# Tuning a nanobody against a Pseudomonas substrate-binding domain-containing protein

A tryptophan on a helix, with arginines on either side of it, marked the binding site on this target, a substrate-binding domain-containing protein from Pseudomonas. The binder was a 115-residue nanobody. All structures and outcomes here were computed rather than measured, and real binding may differ.

Target sequence: SAGLMFFLAAGLPLGGRALGLARGEEPRLRLAQDEAMPYQPVLDSLEALAQRFPSLEVQVSSGGQGDVTRRLLEEQADLGLLFHHERMPESLERRRLGSVEMVTVCGAGHPLAGLQRVSRRELAQHRQLLIVPQQSGYPGGEQISPQVWRLDSFYSMAELLMRNLGWAWLPRHVVQYPTYDRLMVELTSDWTPPALVVELVWRRNEVLGPAAAWLGETFTRHLRAIG

Starting nanobody: QVQLQESGGGLVQAGGSLRLSCAVSGITVSTADMYWYRQAPGKQRELVAIIFLSGNTYYADSAKGRFTISRDNTKNTVYLQMDNLKPEDTAVYYCNAYGDLADYWGQGTQVTVSS

Here is the predicted structure of the unmutated complex.
């Protein structure tokens, strides 16, 4: 292996890490994430974390924006992955990591699914499923249709879309999950809302440990790889 | 083959400065996260500093404000500038590279800070 090429004059071990928990490295990392985070970048990052910090105990929890925020404030988590929200408490620090695309979607059996391009006028003629910012903590989208149902979870929206009950804006990675294969159709439309900004969040009065800082960097790289 | 070669250690009086170098071959420093660790005799190995692929840095509390990690991509070298050195900074300093799910270690360079 590459490790066999090292000289042993300093007494360093061959082949990978000789380190257990180094002084200054946290023994545990409690990550809380928004349930709509793309799962592949999160899983890839956790896999890499396990290899780089093999002695680290990891706790992962998932929930809505409000749940993740509460866990941070109540010291039930140390690090959060959230979408940007203007109502984030000032007692939390945040750092932009990247963004995820939003797309216009309907169920495969919905009347809009047959159109090559969907106009604002056409969207206005059908029920819109709309994320509610105050309850969900996500940035609100514009109401296009006078017929609207309001929801606080992208996954609840996806379930209703599969029943052809309307159209919505969803994160692209949610639409692409295998569970929804061929059940939802991404529409080409004149306008979509801005991408959701992904942020790393932690308590302002606390210094991130090296594993937490590394996770932020690693997740950013994996997030950008999914485009 | 990947090799990391530290240099720049030595004896220095308290309050002085040293710059450690880690010359890297076999990989490009801009493709790996680069680390400095140190270990004093009889003590647990300690993380000192990290420079990430992004260029962002991390410093242990014991190093913050006094040490600076940097990277020179043209020389494929990572540096640790150590200022205002104290006797407790006496240790063997190791360069470490982590990339593509593998890590690589240098042999270490001795830093001794006299009072």
């Amino acid at each position: 292996s590459a490790g066999l090429m090292f000289f042993l004059a300093a007494g360093l071990p061959l082949g990978g890490r000789a380190l257990g928990l180094a002084r200054g490295e946290e023994p545990r990392l409690r990550l809380a994430q928004d349930e709509a985070m793309p799962y592949q970048p999160v899983l890839d990052s956790l896999e890499a974390l396990a290899q780089r910090f093999p002695s680290l105990e990891v706790q992962v929890s998932s929930g809505g924006q409000g749940d993740v925020t509460r866990r941070l404030l109540e010291e039930q988590a140390d690090l959060g992955l959230l979408f940007h929200h203007e109502r984030m408490p000032e007692s939390l620090e945040r750092r932009r990591l990247g963004s995820v695309e939003m797309v216009t979607v309907c169920g495969a059996g919905h009347p809009l699914a047959g159109l090559q391009r969907v106009s604002r006028r056409e969207l206005a003629q059908h029920r819109q499923l709309l994320i509610v910012p105050q309850q969900s903590g996500y940035p609100g989208g514009e109401q296009i249709s006078p017929q609207v149902w309001r929801l606080d979870s992208f996954y609840s929206m996806a379930e209703l879309l599969m029943r052809n009950l309307g159209w919505a804006w969803l994160p692209r990675h949610v639409v692409q999950y295998p569970t929804y294969d061929r059940l939802m159709v991404e529409l080409t439309s004149d306008w979509t809302p801005p991408a959701l900004v992904v942020e790393l969040v932690w308590r302002r009065n606390e210094v991130l440990g090296p594993a937490a800082a590394w996770l932020g960097e690693t997740f950013t790289r994996h997030l950008r790889a999914i485009g | 083959q990947v090799q990391l070669q530290e240099s720049g250690g030595g004896l220095v009086q308290a309050g002085g400065s040293l710059r450690l170098s880690c010359a890297v071959s076999g990989i490009t420093v801009s493709t790996a996260d680069m680390y400095w660790y140190r270990q004093a005799p009889g003590k647990q190995r300690e993380l000192v500093a990290i420079i990430f692929l992004s260029g962002n840095t991390y410093y242990a509390d014991s190093a913050k404000g006094r040490f600076t990690i940097s990277r020179d991509n043209t020389k494929n070298t990572v540096y640790l500038q150590m200022d205002n050195l104290k006797p407790e900074d006496t240790a063997v300093y190791y360069c470490n590279a982590y990339g593509d799910l593998a890590d690589y270690w240098g042999q270490g360079t001795q830093v001794t800070v006299s009072s």

Residues are numbered sequentially along each chain, not by an antibody scheme. In the starting model, the binder's CDR1 and CDR3 loops met target Trp214 and Arg52, CDR2 lay along the target from Gly209 to Arg221, and framework residues held the target loop around Arg23. Each candidate was made from the parent, meaning the best design so far.

Candidate 1. The binder was changed by p.Tyr58Trp and p.Tyr104Met, and predicted binding improved. In CDR2, Trp58 kept the tyrosine's packing against target Gly209 and Pro210 and added a hydrogen bond to the backbone of target Leu208. Binder Ile50 also reached target Pro210, while binder Leu101 left target Gln51. Binder position 104 made no lasting contact with either side chain, so the indole seemed the likelier contributor. Both mutations were carried forward.

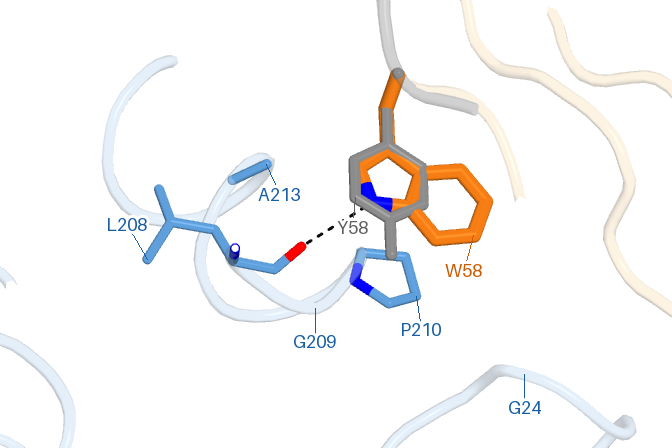
The p.Tyr58Trp site near target Leu208, Gly209 and Pro210, with the old side chain gray, the new one orange and target residues blue. These views use one predicted model apiece and draw its polar contacts as dashes; the description keeps to bonds found in a majority of the models.

Candidate 2. Given p.Tyr35Trp and p.Tyr98Arg, the binder was predicted to bind better. The pose shifted, and binder Trp35 rested against target Phe53, giving up the tyrosine's hydrogen bonds to target Arg52 and Trp214. Binder Arg98 exchanged packing on target Arg52 for backbone-mediated hydrogen bonds, and binder Asp33 gained a salt bridge to the same arginine. This comparison could not divide the credit between the mutations. The candidate became the parent.

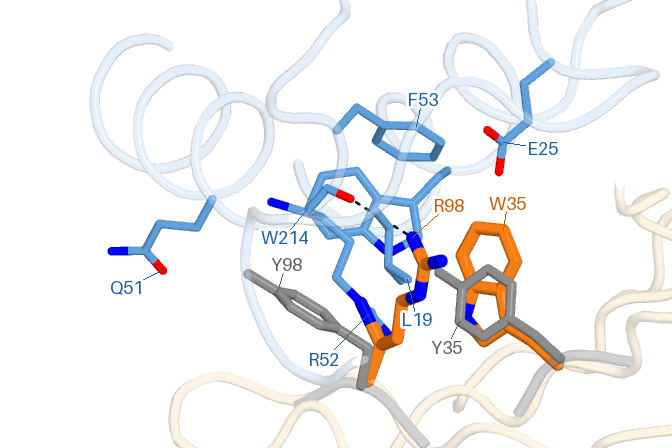
The p.Tyr35Trp and p.Tyr98Arg sites beside target Arg52, Phe53 and Trp214.

Candidate 3. Swapping in p.Ala97Tyr and p.Arg98Gln left an about equally good binder in the model. Binder Gln98 packed against target Arg52 and hydrogen-bonded to it, while binder position 97 still had no stable contact. Target Arg52 gained a hydrogen bond with binder Asn96 but lost its salt bridge to binder Asp33, changes that may have cancelled. The parent was kept.

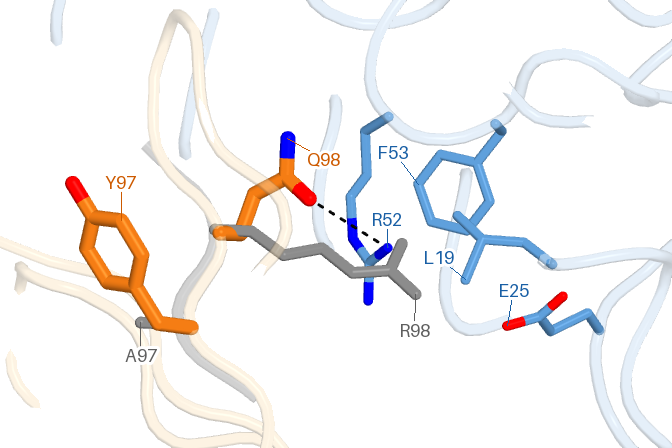
The p.Ala97Tyr and p.Arg98Gln sites with target Glu25, Arg52 and Phe53.

Candidate 4. For the binder carrying p.Asn56Arg and p.Gly99Asp, predicted association was on par with the parent. Binder Arg56 replaced a hydrogen bond to target Glu217 with a salt bridge, but also came close to target Arg95, where repulsion plausibly offset the attraction. Binder Gly99 had only grazed target Arg52, and Asp99 found no steady partner. Neither mutation was retained.

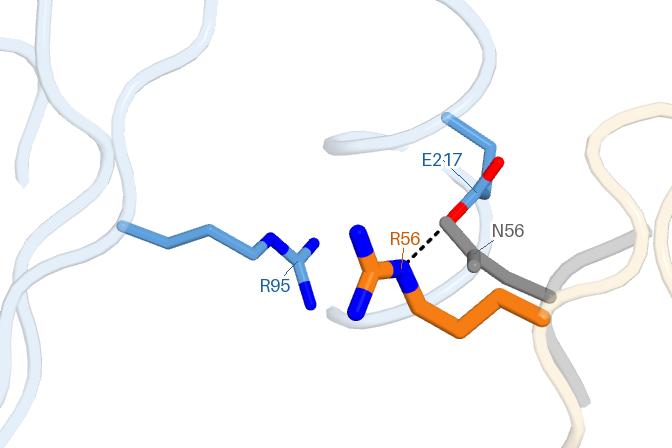
The p.Asn56Arg site with target Arg95 and Glu217.

Candidate 5. The mutations were p.Ser54Pro and p.Ala97Gly, and what followed was a severe loss of predicted binding. The model could not place this binder reliably, so any explanation rested on the parent. There, binder Ser54 hydrogen-bonded to target Glu217, which proline could not do. Binder Ala97 had no steady contact, although glycine might have loosened the base of CDR3. Both were dropped.

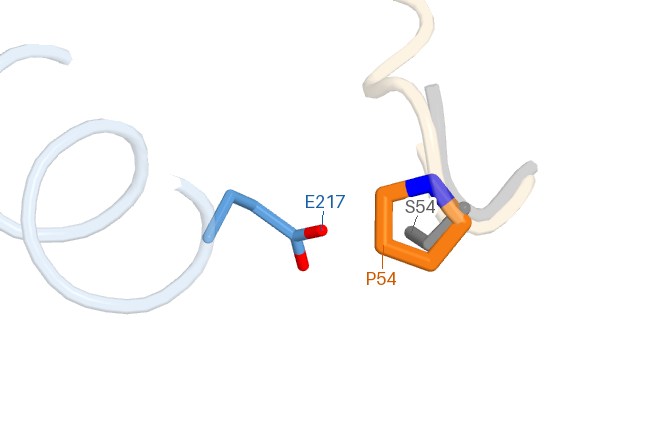
The p.Ser54Pro mutation overlaid on the parent's pose, beside target Glu217.

Candidate 6. With p.Asp33Glu and p.Ser54Arg, the binder was expected to bind far worse. No dependable pose emerged. In the parent, binder Asp33 engaged target Arg52 and Trp214, and binder Ser54 engaged target Glu217. Longer side chains may have overshot these partners, and an arginine would have brought positive charge near target Arg221. The parent stood.

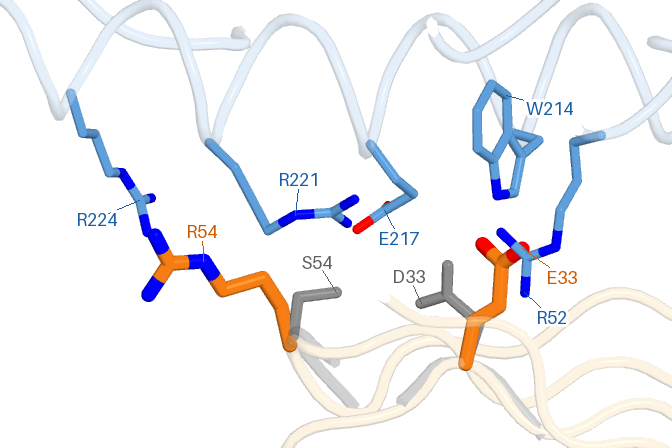
The p.Asp33Glu and p.Ser54Arg mutations overlaid on the parent's pose, with target Arg52, Trp214, Glu217 and Arg221.

Candidate 7. Introducing p.Trp35Tyr alone left a weaker predicted binder. Binder Tyr35 regained a hydrogen bond and packing with target Arg52 but did not reach target Phe53. Meanwhile, binder Asp33 lost its salt bridge to that arginine, and binder Arg98 lost its bond to the arginine's backbone. The reversion was discarded, and it suggested that Trp35 had contributed to the gain in candidate 2.

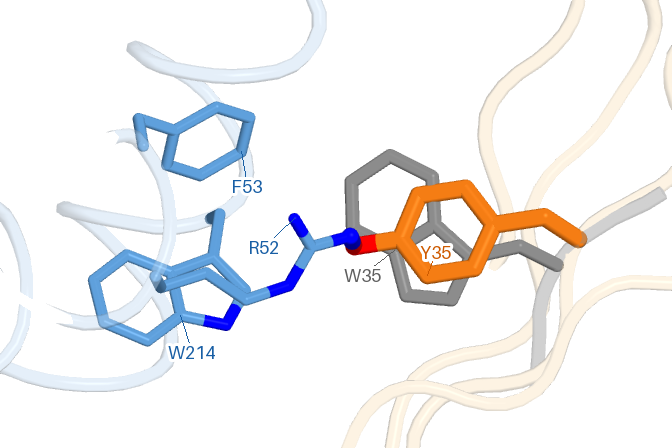
The p.Trp35Tyr site among target Arg52, Phe53 and Trp214.

Candidate 8. For the binder carrying p.Ser54Arg and p.Asp103Leu, computed association was strongly disfavored relative to the parent, and its placement was uncertain. Binder Asp103 had only brushed target Gly15 and Gly16, so losing the hydrogen bond from binder Ser54 to target Glu217 was the more obvious suspect. An effect of leucine on CDR3 could not be excluded. Neither mutation was kept.

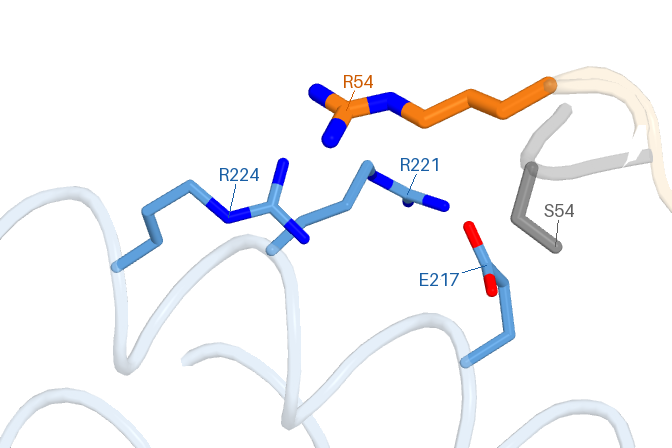
The p.Ser54Arg site near target Glu217, Arg221 and Arg224.

Candidate 9. The binder was changed by p.Arg98Phe, and modelled binding was enhanced. In place of the arginine's hydrogen bonds, binder Phe98 lay against target Gln51, Arg52 and Trp214. The pose moved, and target Arg52 traded its salt bridge with binder Asp33 for one with binder Asp103, also gaining hydrogen bonds to binder Tyr37 and Asn96. An aromatic face probably suited this arginine better than another positive charge did. This became the parent.

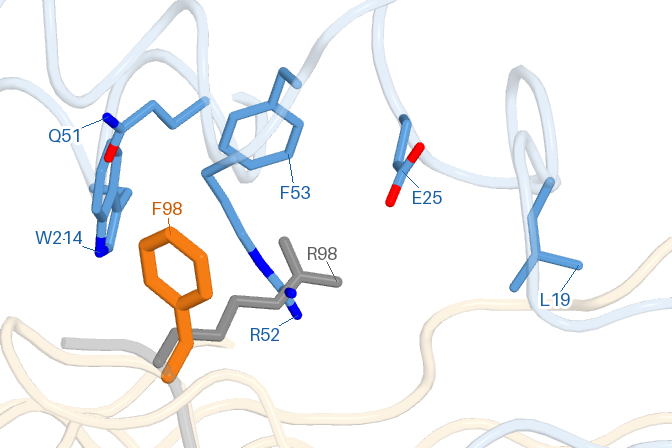
The p.Arg98Phe site with target Gln51, Arg52 and Trp214.

Candidate 10. Given p.Leu53His and p.Ser54Ala, the binder was predicted to bind much worse, with no trustworthy pose. Binder Leu53 had leaned on target Arg221, and the more polar histidine may have served poorly there. Alanine at binder position 54 added no bulk but removed the hydroxyl that bonded to target Glu217. Either change could have been responsible, and both were rejected.

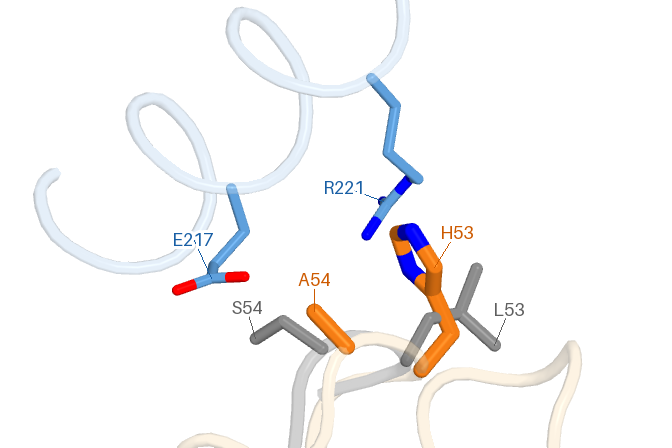
The p.Leu53His and p.Ser54Ala mutations overlaid on the parent's pose, near target Glu217 and Arg221.

Candidate 11. Swapping in p.Asp33Asn and p.Met104Tyr gave a weaker binder in the prediction. In this parent, binder Asp33 hydrogen-bonded to target Trp214 and formed a salt bridge with target Arg221, whereas neutral Asn33 merely skimmed the tryptophan. Binder position 104 again lacked a stable contact, so the lost charge was the likelier cause, though it was not tested alone. The parent was unchanged.

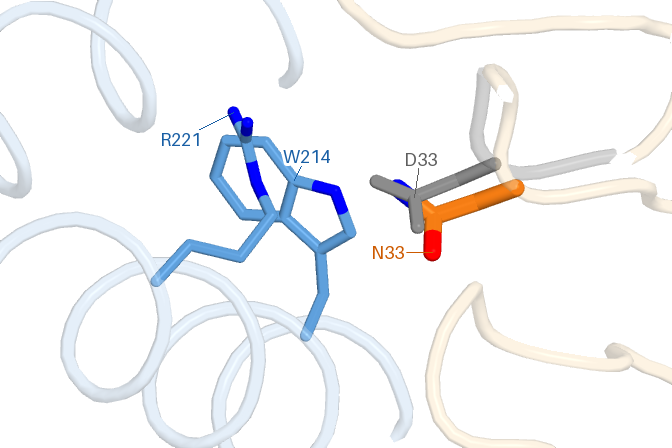
The p.Asp33Asn site beside target Trp214 and Arg221.

Candidate 12. With p.Trp35Tyr, now alongside binder Phe98, predicted association was less favorable than for the parent. Binder Trp35 had spanned target Arg52, Phe53 and Trp214. Tyrosine offered hydrogen bonds to the arginine and tryptophan but missed the phenylalanine; the pose shifted, and binder Asp103 lost its salt bridge. Broad packing appeared to be worth more here than a hydroxyl, and Trp35 stayed.

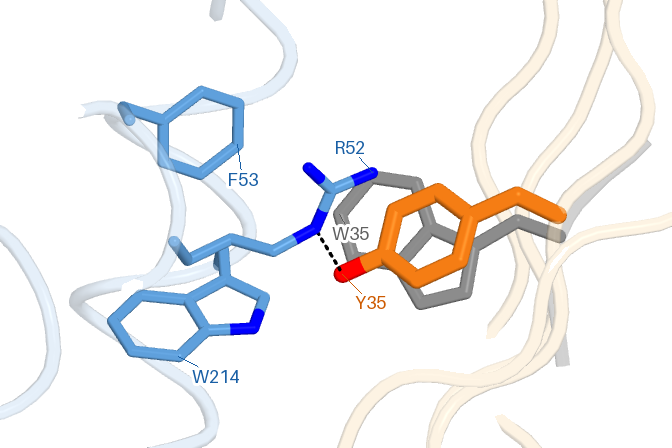
The p.Trp35Tyr site facing target Arg52, Phe53 and Trp214.

Candidate 13. The binder received p.Trp35Tyr and p.Trp58Tyr, and predicted binding was greatly impaired. The model settled on no reliable arrangement. Because p.Trp35Tyr alone had cost less in the same parent, binder Trp58 seemed to give support of its own, perhaps through its hydrogen bond to the backbone of target Leu208. Both tryptophans were retained.

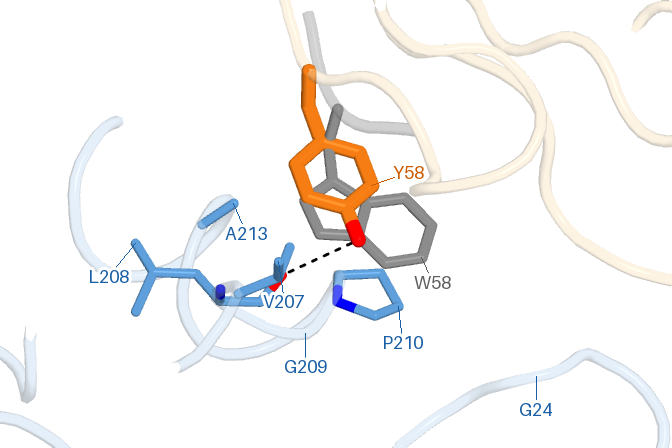
The p.Trp58Tyr site along target Leu208, Gly209 and Pro210.

Candidate 14. Given p.Phe98Tyr and p.Leu101Gly, the binder was expected to bind better. Binder Tyr98 still covered target Arg52 and Trp214, though no longer target Gln51, and binder Arg45 lost its packing on target Leu19. Binder position 101 had no steady contact before or after. These contacts did not explain the gain. Both mutations passed into the new parent.

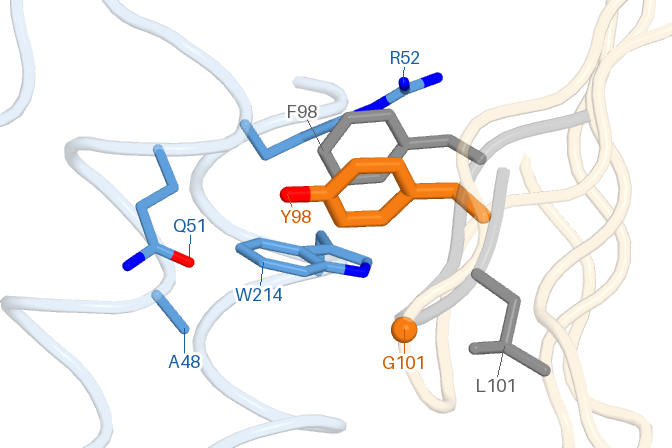
The p.Phe98Tyr and p.Leu101Gly sites with target Ala48, Gln51, Arg52 and Trp214.

Candidate 15. Introducing p.Asn56Ser and p.Trp58Tyr left a weaker modelled binder. Binder Ser56 kept the hydrogen bond to target Glu217 but lost the asparagine's packing. Binder Tyr58 still lay on target Gly209 and Pro210 but lacked the bond to target Leu208, and binder Ile50 came away from the proline. Both mutations thinned the CDR2 interface, so either could have mattered. Neither was adopted.

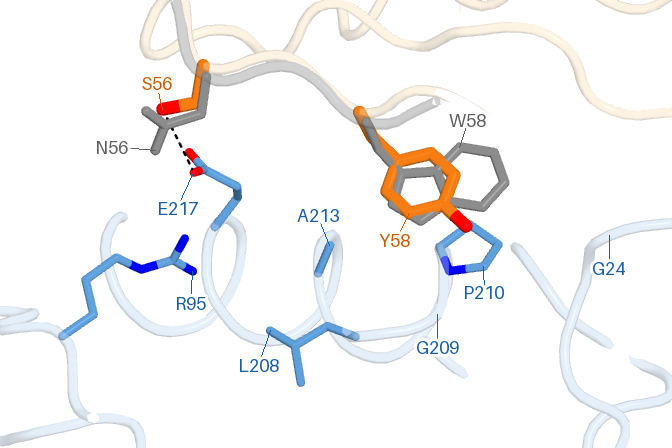
The p.Asn56Ser and p.Trp58Tyr sites with target Leu208, Pro210 and Glu217.

Candidate 16. For the binder carrying p.Phe52Leu, predicted association was far less favorable than for the parent. Binder Leu52 touched target Ala213, Trp214 and Glu217, as phenylalanine had, although binder Trp58 slipped off target Gly209. So small a change in contacts hardly accounted for the loss; the flat ring may simply have fitted the helix more closely than a branched side chain. The binder kept Phe52.

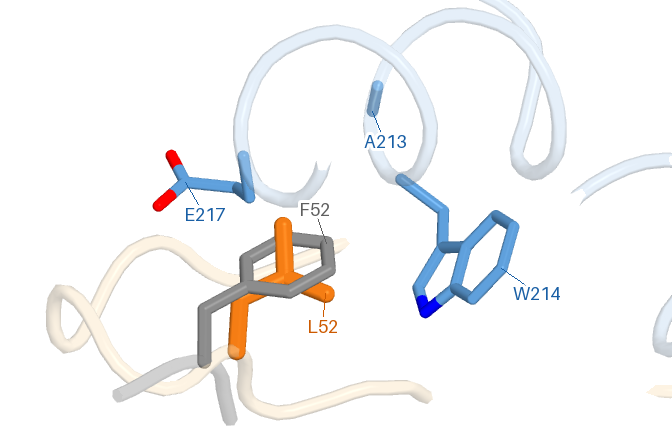
The p.Phe52Leu site against target Ala213, Trp214 and Glu217.

Candidate 17. The binder was changed by p.Phe52Leu and p.Ser54Glu, and computed binding fell steeply, with no credible pose. The leucine had already been costly alone. Glutamate at binder position 54 presumably added repulsion from target Glu217, but its share could not be established. The candidate was set aside.

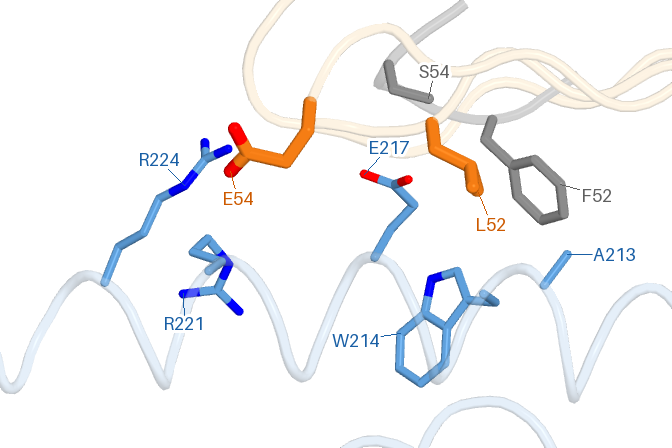
The p.Phe52Leu and p.Ser54Glu sites with target Trp214, Glu217 and Arg221.

The best design overall was candidate 14, which had a confidently modelled interface and was predicted to bind far better than the start. It carried p.Tyr35Trp, p.Tyr58Trp, p.Leu101Gly and p.Tyr104Met, with binder position 98 back at its original tyrosine.

Final nanobody: QVQLQESGGGLVQAGGSLRLSCAVSGITVSTADMWWYRQAPGKQRELVAIIFLSGNTWYADSAKGRFTISRDNTKNTVYLQMDNLKPEDTAVYYCNAYGDGADMWGQGTQVTVSS

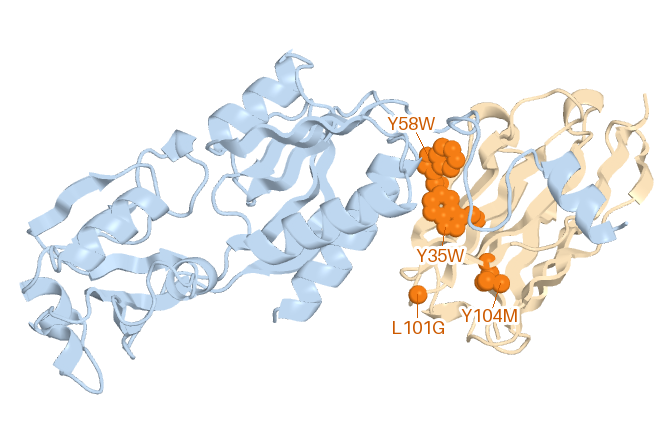
The whole final complex, with the target pale blue, the binder pale orange and side chains that differ from the start as orange spheres.

Against this target, the predictions favored aromatic side chains at four binder positions. Trp35 spanned target Arg52, Phe53 and Trp214, and tyrosine or phenylalanine at 98 covered the same arginine and tryptophan. Binder Phe52 lay against the target helix, and binder Trp58 combined packing on target Pro210 with a hydrogen bond to the nearby backbone.

Around these rings, the favored designs kept short polar side chains: binder Asp33 for target Trp214 and Arg221, and binder Ser54 and Asn56 for target Glu217, although that evidence came only from paired mutations. Binder Asn96 and Asp103 partnered target Arg52 in the final model, and the framework's hold around target Arg23 went untested.

The predictions argued against shrinking the rings at binder positions 35, 52 and 58, and probably against neutralizing binder Asp33. Arginine near a target arginine brought no clear advantage. Binder Ser54 looked safest left alone, since every candidate that replaced it was predicted to bind far worse.